The target is an HTH cro/C1-type domain-containing protein from Adhaeribacter.

Target sequence: MNKDFDRTQLLKTALNHSSITIDELANRLGLTPILLYHNLESEEEGDQTVKAVATGLGIPTSYFEGKYYYNERGQLVPSAPK

Starting antibody Fv, with heavy (HC) and light (LC) chains each numbered sequentially: VH: QVQLQESGPGLVKPSETLSLTCTVSGGSIIKLFVWWGWIRQPPGKGLEWIGSISFNGTTNYNPSLKSRVTISVDTSKNQFSLKMNSMTAADTAVYYCARARMEFEDDPGNIAHFYFDYWGQGTLVTVSS VL: QSALTQPPSVSGAPGQRVAISCTGSSANTVTLGGFHWYQQLPRTAPKLLIYGNDKRPSGVPDRFSGSQSGTSASLVITGLQPEDEADYFCQSYYFIISVVVFGTGTKVTVL

Here is the predicted structure of the unmutated complex.
Amino acid sequence: MNKDFDRTQLLKTALNHSSITIDELANRLGLTPILLYHNLESEEEGDQTVKAVATGLGIPTSYFEGKYYYNERGQLVPSAPK
Amino acid sequence: QVQLQESGPGLVKPSETLSLTCTVSGGSIIKLFVWWGWIRQPPGKGLEWIGSISFNGTTNYNPSLKSRVTISVDTSKNQFSLKMNSMTAADTAVYYCARARMEFEDDPGNIAHFYFDYWGQGTLVTVSS
Amino acid sequence: QSALTQPPSVSGAPGQRVAISCTGSSANTVTLGGFHWYQQLPRTAPKLLIYGNDKRPSGVPDRFSGSQSGTSASLVITGLQPEDEADYFCQSYYFIISVVVFGTGTKVTVL
């Protein structure tokens, strides 16, 4: 798991810019919000959960690797290479 | 390895409620990104999805049937169930329970897959006056 | 919810190639997920034949193959054999509204 990026905080940021709630996202995935956050940080289930969440929000999976951010206008744009 | 078996009455009177149970063996009903579904097939006709349930109790139903369908899960018995109210002759069909997997592909295109990898043998339900 | 459209029947001689189309409504193209295929032998339950557009479960011969383009999918059977005579159903999923949709079904006849 890449420790440079907090998956839970990234998800909360993406939800703030989306039209769906954590409850709606969790329901589409067959989870509760508590289980979704738990699995997102899990070593065993985290990578699969990231794919599910990214699909549910309609955003790139690589957003959870820090390769995108939300600009001042709320648009998801690529991060600058380091 | 996972096996599913439908159980319930094969004959239902018009206007009565159908009640079916699916018993899951060879694996736990509690599993991430797995859903438990009911599908029916009238004799000589195609497949119709009735609905699905996750182990958390989240349900999704075919919109055309939603007003009279309830699916429930009992994780302690490793079972899930179908109730369908107000049965008519048009509801005569083979009823299947099935396990569905929900899978997601990476970028680009973020694709959701939802497919039934294990099926019960089916049970014929006849609605007759 | 509209069923996915399949031809009612296709036929071929042993050893030949047959293809089965599966087409979603153009009005709903944005929400369809991947396509999956089931084989239903007479008086039996459906069996998963192809999943994720083009993947075969263990035990399914490589003469069965699937593909997808836009809202359409295709199942191809090469080297057609008598035991392939069955009904074939495609299936997809509208993720945003959480709705499963099956195709209308195709009977494959081996001449």

All structures and outcomes here are computed, and none has been confirmed by experiment.

Trial 1. Are HC Trp35→Phe and HC Ser54→Asn tolerated without loss of affinity in the template, the best design so far?

Prediction: No, affinity is lost, and the starting design remains the template. Both positions, in CDR-H1 and CDR-H2 respectively, still touch target Gly30, and Asn54 adds a hydrogen bond to its backbone. However, HC Phe55 loses target Leu35. Neither mutation can be blamed individually.

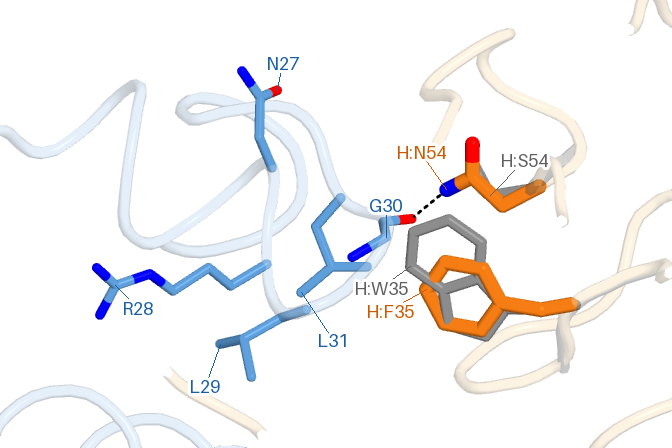
HC Trp35→Phe and Ser54→Asn near target Gly30, with old side chains gray, new ones orange and target residues blue. Each close-up shows one of several predicted models, with close polar atoms joined by dashes; the discussion ignores those that don't recur across predictions.

Trial 2. What would you expect from HC Phe104→Leu together with LC Phe95→Ser?

Prediction: Expect much weaker binding, so the template stays. HC Phe104 in CDR-H3 lies against target Leu29, Lys51, Ala52 and Thr55, while LC Phe95 in CDR-L3 covers target Arg28, Leu29 and Gly56. The mutant cannot be placed reliably on the target. Removing both rings probably strips away too much nonpolar contact.

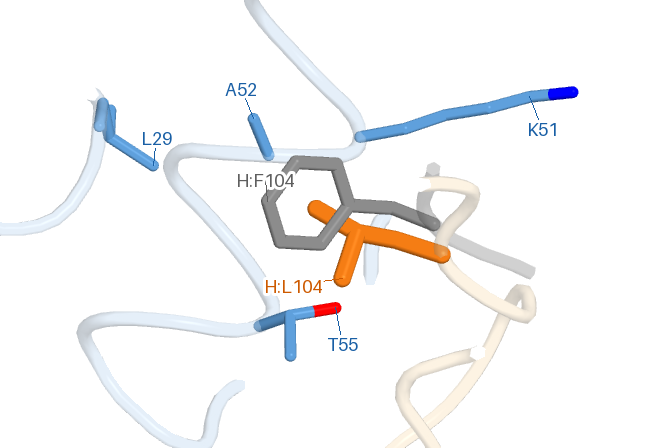
HC Phe104→Leu with target Leu29, Lys51, Ala52 and Thr55.

Trial 3. Does the HC Trp35→Thr variant bind less or more avidly than the template?

Prediction: Less avidly, and it is dropped. Threonine makes no consistent contact where tryptophan touched target Gly30, although HC Met102 gains target Leu29. Glycine leaves the backbone exposed, and a broad ring probably covers it better than a short side chain can.

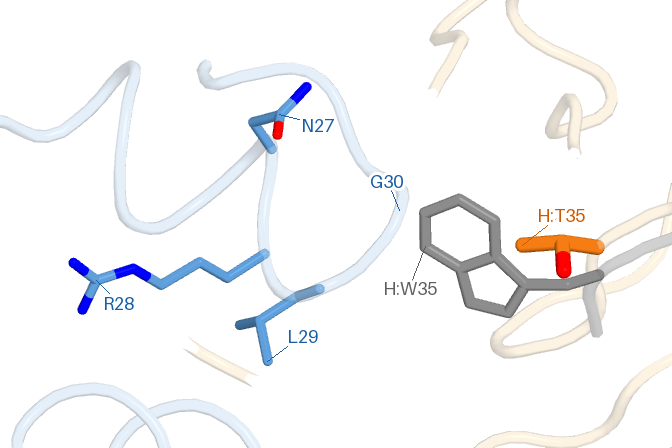
HC Trp35→Thr with target Asn27, Arg28, Leu29 and Gly30.

Trial 4. Is HC Leu32→Trp tolerated without loss of affinity?

Prediction: Yes, with affinity about unchanged, so the template keeps leucine. This CDR-H1 position holds on to target Asn39 and Glu45, and the larger ring also reaches target Leu31 and Leu35. HC Phe55 loses Leu35 in turn, so the extra bulk may just trade one contact for another.

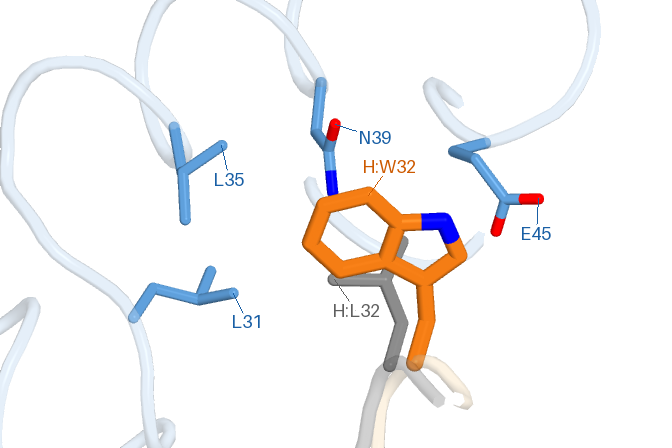
HC Leu32→Trp with target Leu31, Leu35, Asn39 and Glu45.

Trial 5. What would you expect from HC Phe104→Tyr?

Prediction: Expect weaker binding, and the template keeps phenylalanine. Tyrosine retains target Leu29, Lys51, Ala52 and Thr55, and HC Asn110 even gains a hydrogen bond to the backbone of target Ala54. The contacts do not explain the loss, though burying a hydroxyl in this largely nonpolar site could be costly.

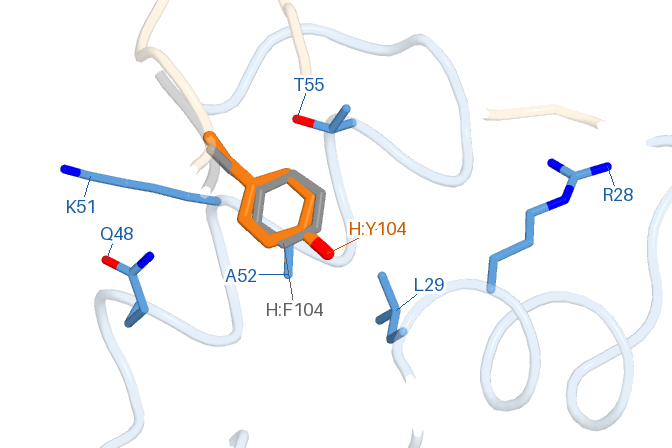
HC Phe104→Tyr with target Leu29, Lys51, Ala52 and Thr55.

Trial 6. Does a variant with HC Thr58→Ile and HC Asp106→Gln bind less or more avidly?

Prediction: More avidly, and both mutations enter the template. In CDR-H2, Ile58 keeps target Asn27 and adds Gly30 and Leu31. In CDR-H3, Gln106 touches target Thr61, giving up the aspartate's salt bridge with target Lys51. HC Met102 gains target Leu29, while HC Asp107 loses its contact with target Pro60 and its hydrogen bond to the Thr61 backbone. Added nonpolar contact may outweigh these losses, but the two mutations' shares are unknown.

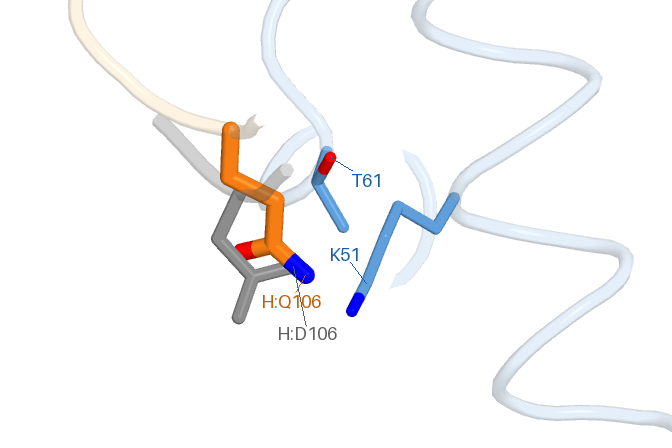
HC Asp106→Gln with target Lys51 and Thr61.

Trial 7. Are HC Leu32→Thr and HC Ile111→Leu tolerated without loss of affinity?

Prediction: Yes, with affinity about unchanged, and neither is kept. Leu32 now rests against target Leu31 and Glu45, which threonine only grazes. HC Phe33 picks up target Leu31 as HC Ile58 loses it. Position 111 in CDR-H3 merely brushes target Thr55 with either side chain. Both positions appear forgiving.

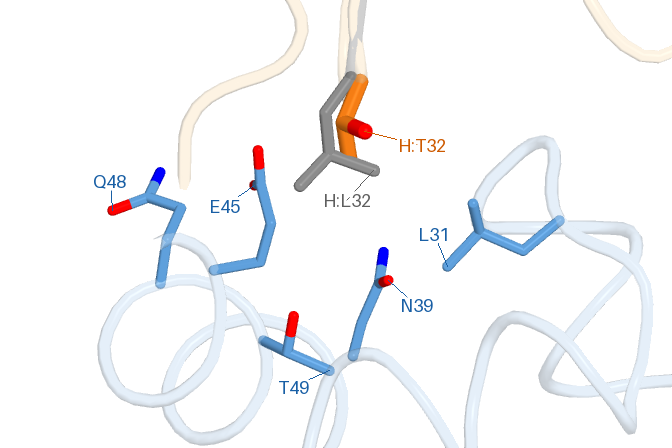
HC Leu32→Thr with target Leu31, Asn39 and Glu45.

Trial 8. What would you expect from LC Phe95→Tyr?

Prediction: Expect weaker binding, so phenylalanine stays. The ring keeps target Arg28 and Gly56 but exchanges Leu29 for Thr55. HC Leu32 and Ile58 also lose target Leu31, and HC Phe55 loses target Leu35. Accommodating the hydroxyl may shift the ring and disturb the wider fit.

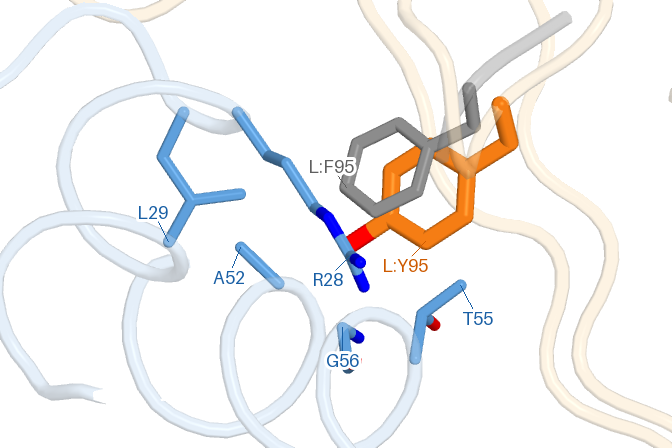
LC Phe95→Tyr with target Arg28, Leu29, Thr55 and Gly56.

Trial 9. Does the HC Met102→Glu variant bind less or more avidly?

Prediction: Far less avidly, and it is discarded. Methionine in CDR-H3 sits against target Leu29, whereas glutamate only skims target Arg28, Leu29 and Gln48. LC Phe95 gains target Thr55, but HC Leu32 and Phe55 lose target Leu31 and Leu35 respectively. A charge beside Leu29 is probably costly to bury, and it forms no salt bridge with Arg28 to compensate.

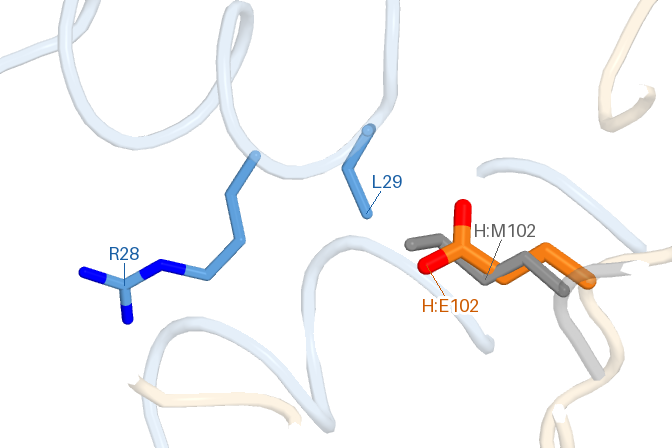
HC Met102→Glu with target Arg28 and Leu29.

Trial 10. Are HC Ser54→Leu and HC Phe55→Trp tolerated without loss of affinity?

Prediction: No, affinity falls steeply, and the template stands. Ser54 touches target Gly30 and hydrogen-bonds to its backbone, while Phe55 meets target Leu35. The mutant has no dependable binding arrangement to inspect. Enlarging two neighbors may crowd CDR-H2, and leucine cannot make a side-chain hydrogen bond, but either mutation could be responsible.

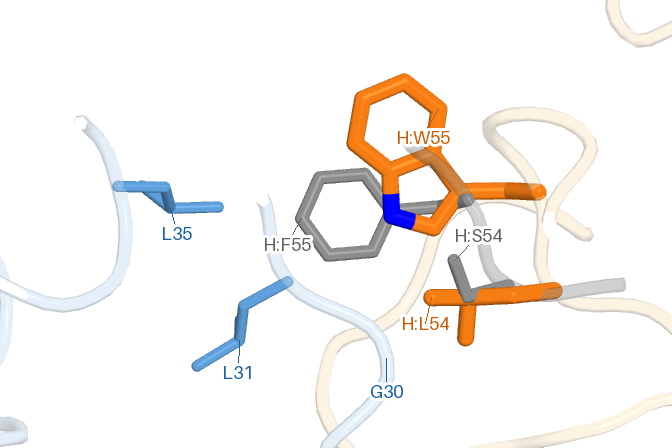
HC Ser54→Leu and Phe55→Trp with target Gly30, Leu31 and Leu35.

Trial 11. What would you expect from HC Ser54→Asn together with LC Phe95→Trp?

Prediction: Expect weaker binding, so neither is kept. Trp95 touches target Arg28, Leu29 and Gly56, as phenylalanine did. Asn54 preserves the hydrogen bond to target Gly30 but not the snug contact. HC Leu32, Phe55 and Ile58 lose target Leu31, Leu35 and Asn27 respectively, suggesting that one or both larger side chains unsettle the fit.

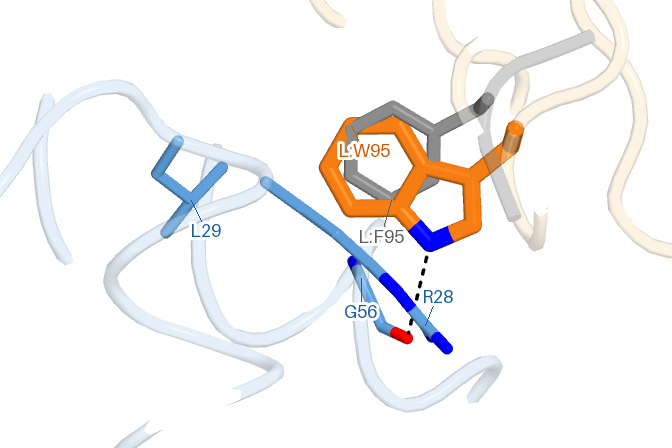
LC Phe95→Trp with target Arg28, Leu29 and Gly56.

Trial 12. Does the HC Asn110→Met variant bind less or more avidly?

Prediction: More avidly, and it becomes the template. This CDR-H3 residue moves from target Thr55 to the target loop of Gly58, Ile59 and Pro60. HC Gln106 also gains contact with Pro60 and a hydrogen bond to the Ile59 backbone. A flexible, nonpolar side chain plausibly suits this nonpolar stretch better than a short amide.

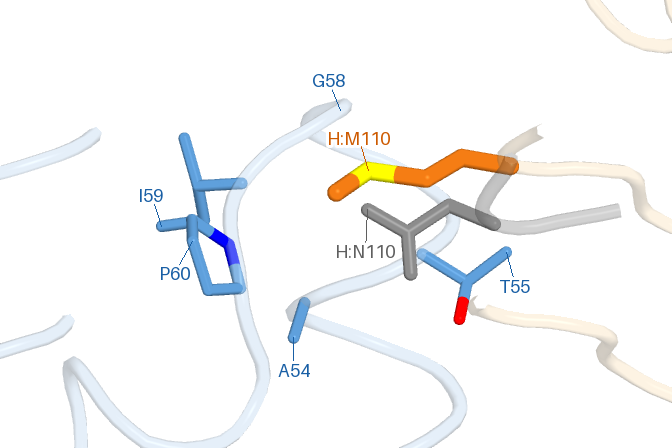
HC Asn110→Met with target Thr55, Gly58, Ile59 and Pro60.

Trial 13. Is LC Ile96→Pro tolerated without loss of affinity?

Prediction: Yes, with affinity about unchanged, and the template keeps isoleucine. Either residue at this CDR-L3 position hydrogen-bonds to target Arg28 through its own backbone, which may be why the side chain matters little.

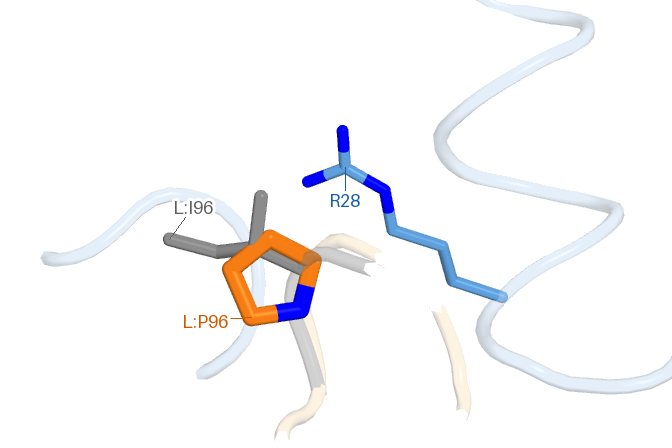
LC Ile96→Pro with target Arg28.

Trial 14. What would you expect from HC Ser54→Asn together with HC Met110→Asn?

Prediction: Expect weaker binding, so the template is unchanged. Asn110 touches target Thr55 and Gly58 and hydrogen-bonds to the Gly58 backbone, but gives up Ile59 and Pro60. Asn54 again retains only its hydrogen bond to target Gly30. HC Phe33 trades target Thr49 for Leu29, while HC Leu32 and Ile58 lose target Leu31 and Asn27 respectively. Undoing trial 12 probably contributes, and Asn54 may too.

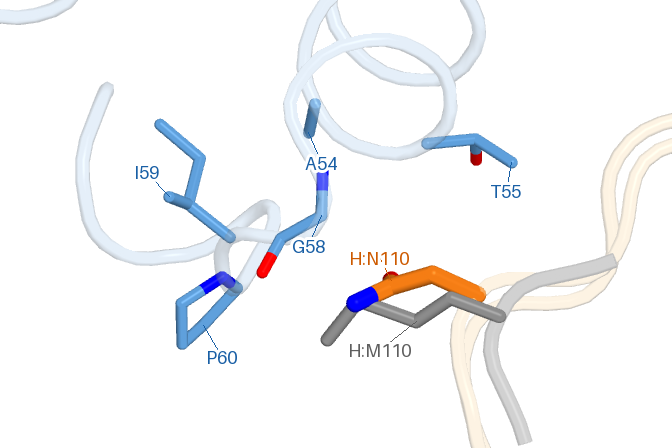
HC Met110→Asn with target Thr55, Gly58, Ile59 and Pro60.

Trial 15. Does the HC Ala112→Val variant bind less or more avidly?

Prediction: More avidly, and valine joins the template. Both side chains only graze target Thr55, so direct contact does not explain the gain. HC Phe104 picks up contact with target Lys51, hinting that the branched valine steadies CDR-H3.

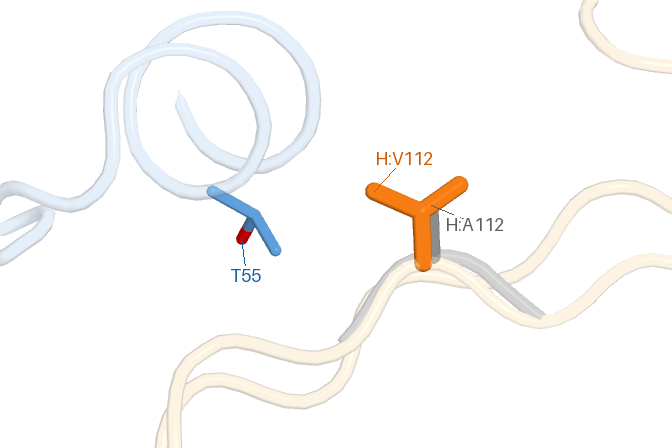
HC Ala112→Val with target Thr55.

Trial 16. Is HC Asn56→Gly tolerated without loss of affinity?

Prediction: Yes, with affinity about unchanged, and the template keeps asparagine. Glycine in CDR-H2 gives up the hydrogen bond to the backbone of target Gly30 and makes only faint contact there. HC Gln106 gains a hydrogen bond to target Thr61. The lost bond may be worth little, or may be offset.

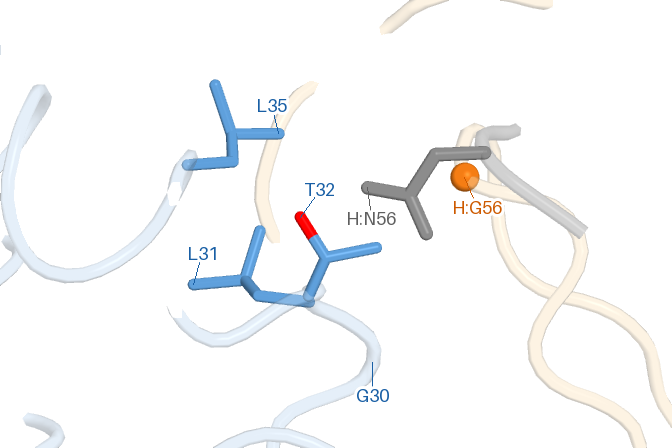
HC Asn56→Gly with target Gly30, Leu31, Thr32 and Leu35.

The best design is the template from trial 15, carrying HC Thr58→Ile, Asp106→Gln, Asn110→Met and Ala112→Val. It is predicted to bind far better than the starting design, with a confidently modelled interface.

Final sequence: VH: QVQLQESGPGLVKPSETLSLTCTVSGGSIIKLFVWWGWIRQPPGKGLEWIGSISFNGITNYNPSLKSRVTISVDTSKNQFSLKMNSMTAADTAVYYCARARMEFEQDPGMIVHFYFDYWGQGTLVTVSS VL: QSALTQPPSVSGAPGQRVAISCTGSSANTVTLGGFHWYQQLPRTAPKLLIYGNDKRPSGVPDRFSGSQSGTSASLVITGLQPEDEADYFCQSYYFIISVVVFGTGTKVTVL

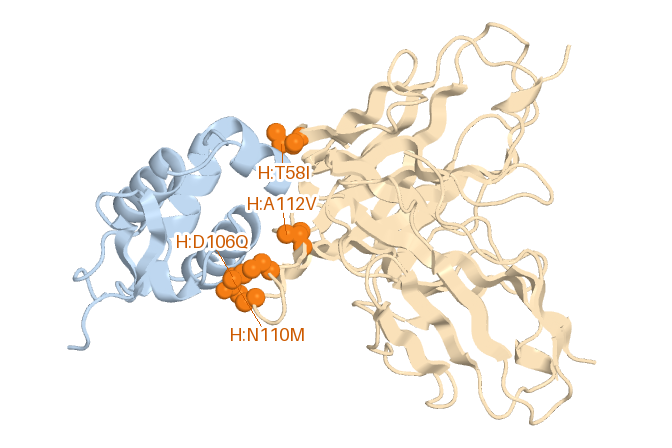
The final complex, with the target pale blue, the binder pale orange and side chains that differ from the start as orange spheres.

The predictions favor nonpolar cover around target Leu29, supplied by HC Met102, HC Phe104 and LC Phe95. Both rings do best as phenylalanine among the residues tried. Avoid a hydroxyl on either ring, shrinking both together, or a negative charge at HC 102.

Around target Gly30, they favor the broad ring of HC Trp35 and the small hydrogen-bonding HC Ser54. Every variant with a larger residue at HC 54 fares worse, although each carries a second mutation. Nonpolar HC Ile58 extends this patch and is favored in combination with HC Gln106, so the salt bridge to target Lys51 appears dispensable. HC Phe33, never varied, covers target Gln48, Thr49 and Ala52, and HC Phe55 meets target Leu35.

At the target's Gly58 to Pro60 loop, the predictions favor methionine over asparagine at HC 110, with HC Gln106 hydrogen-bonding to the nearby backbone and valine at HC 112 possibly supporting CDR-H3. HC 32, 56 and 111 and LC 96 accept the substitutions tried with little predicted change, and are the places with the most freedom.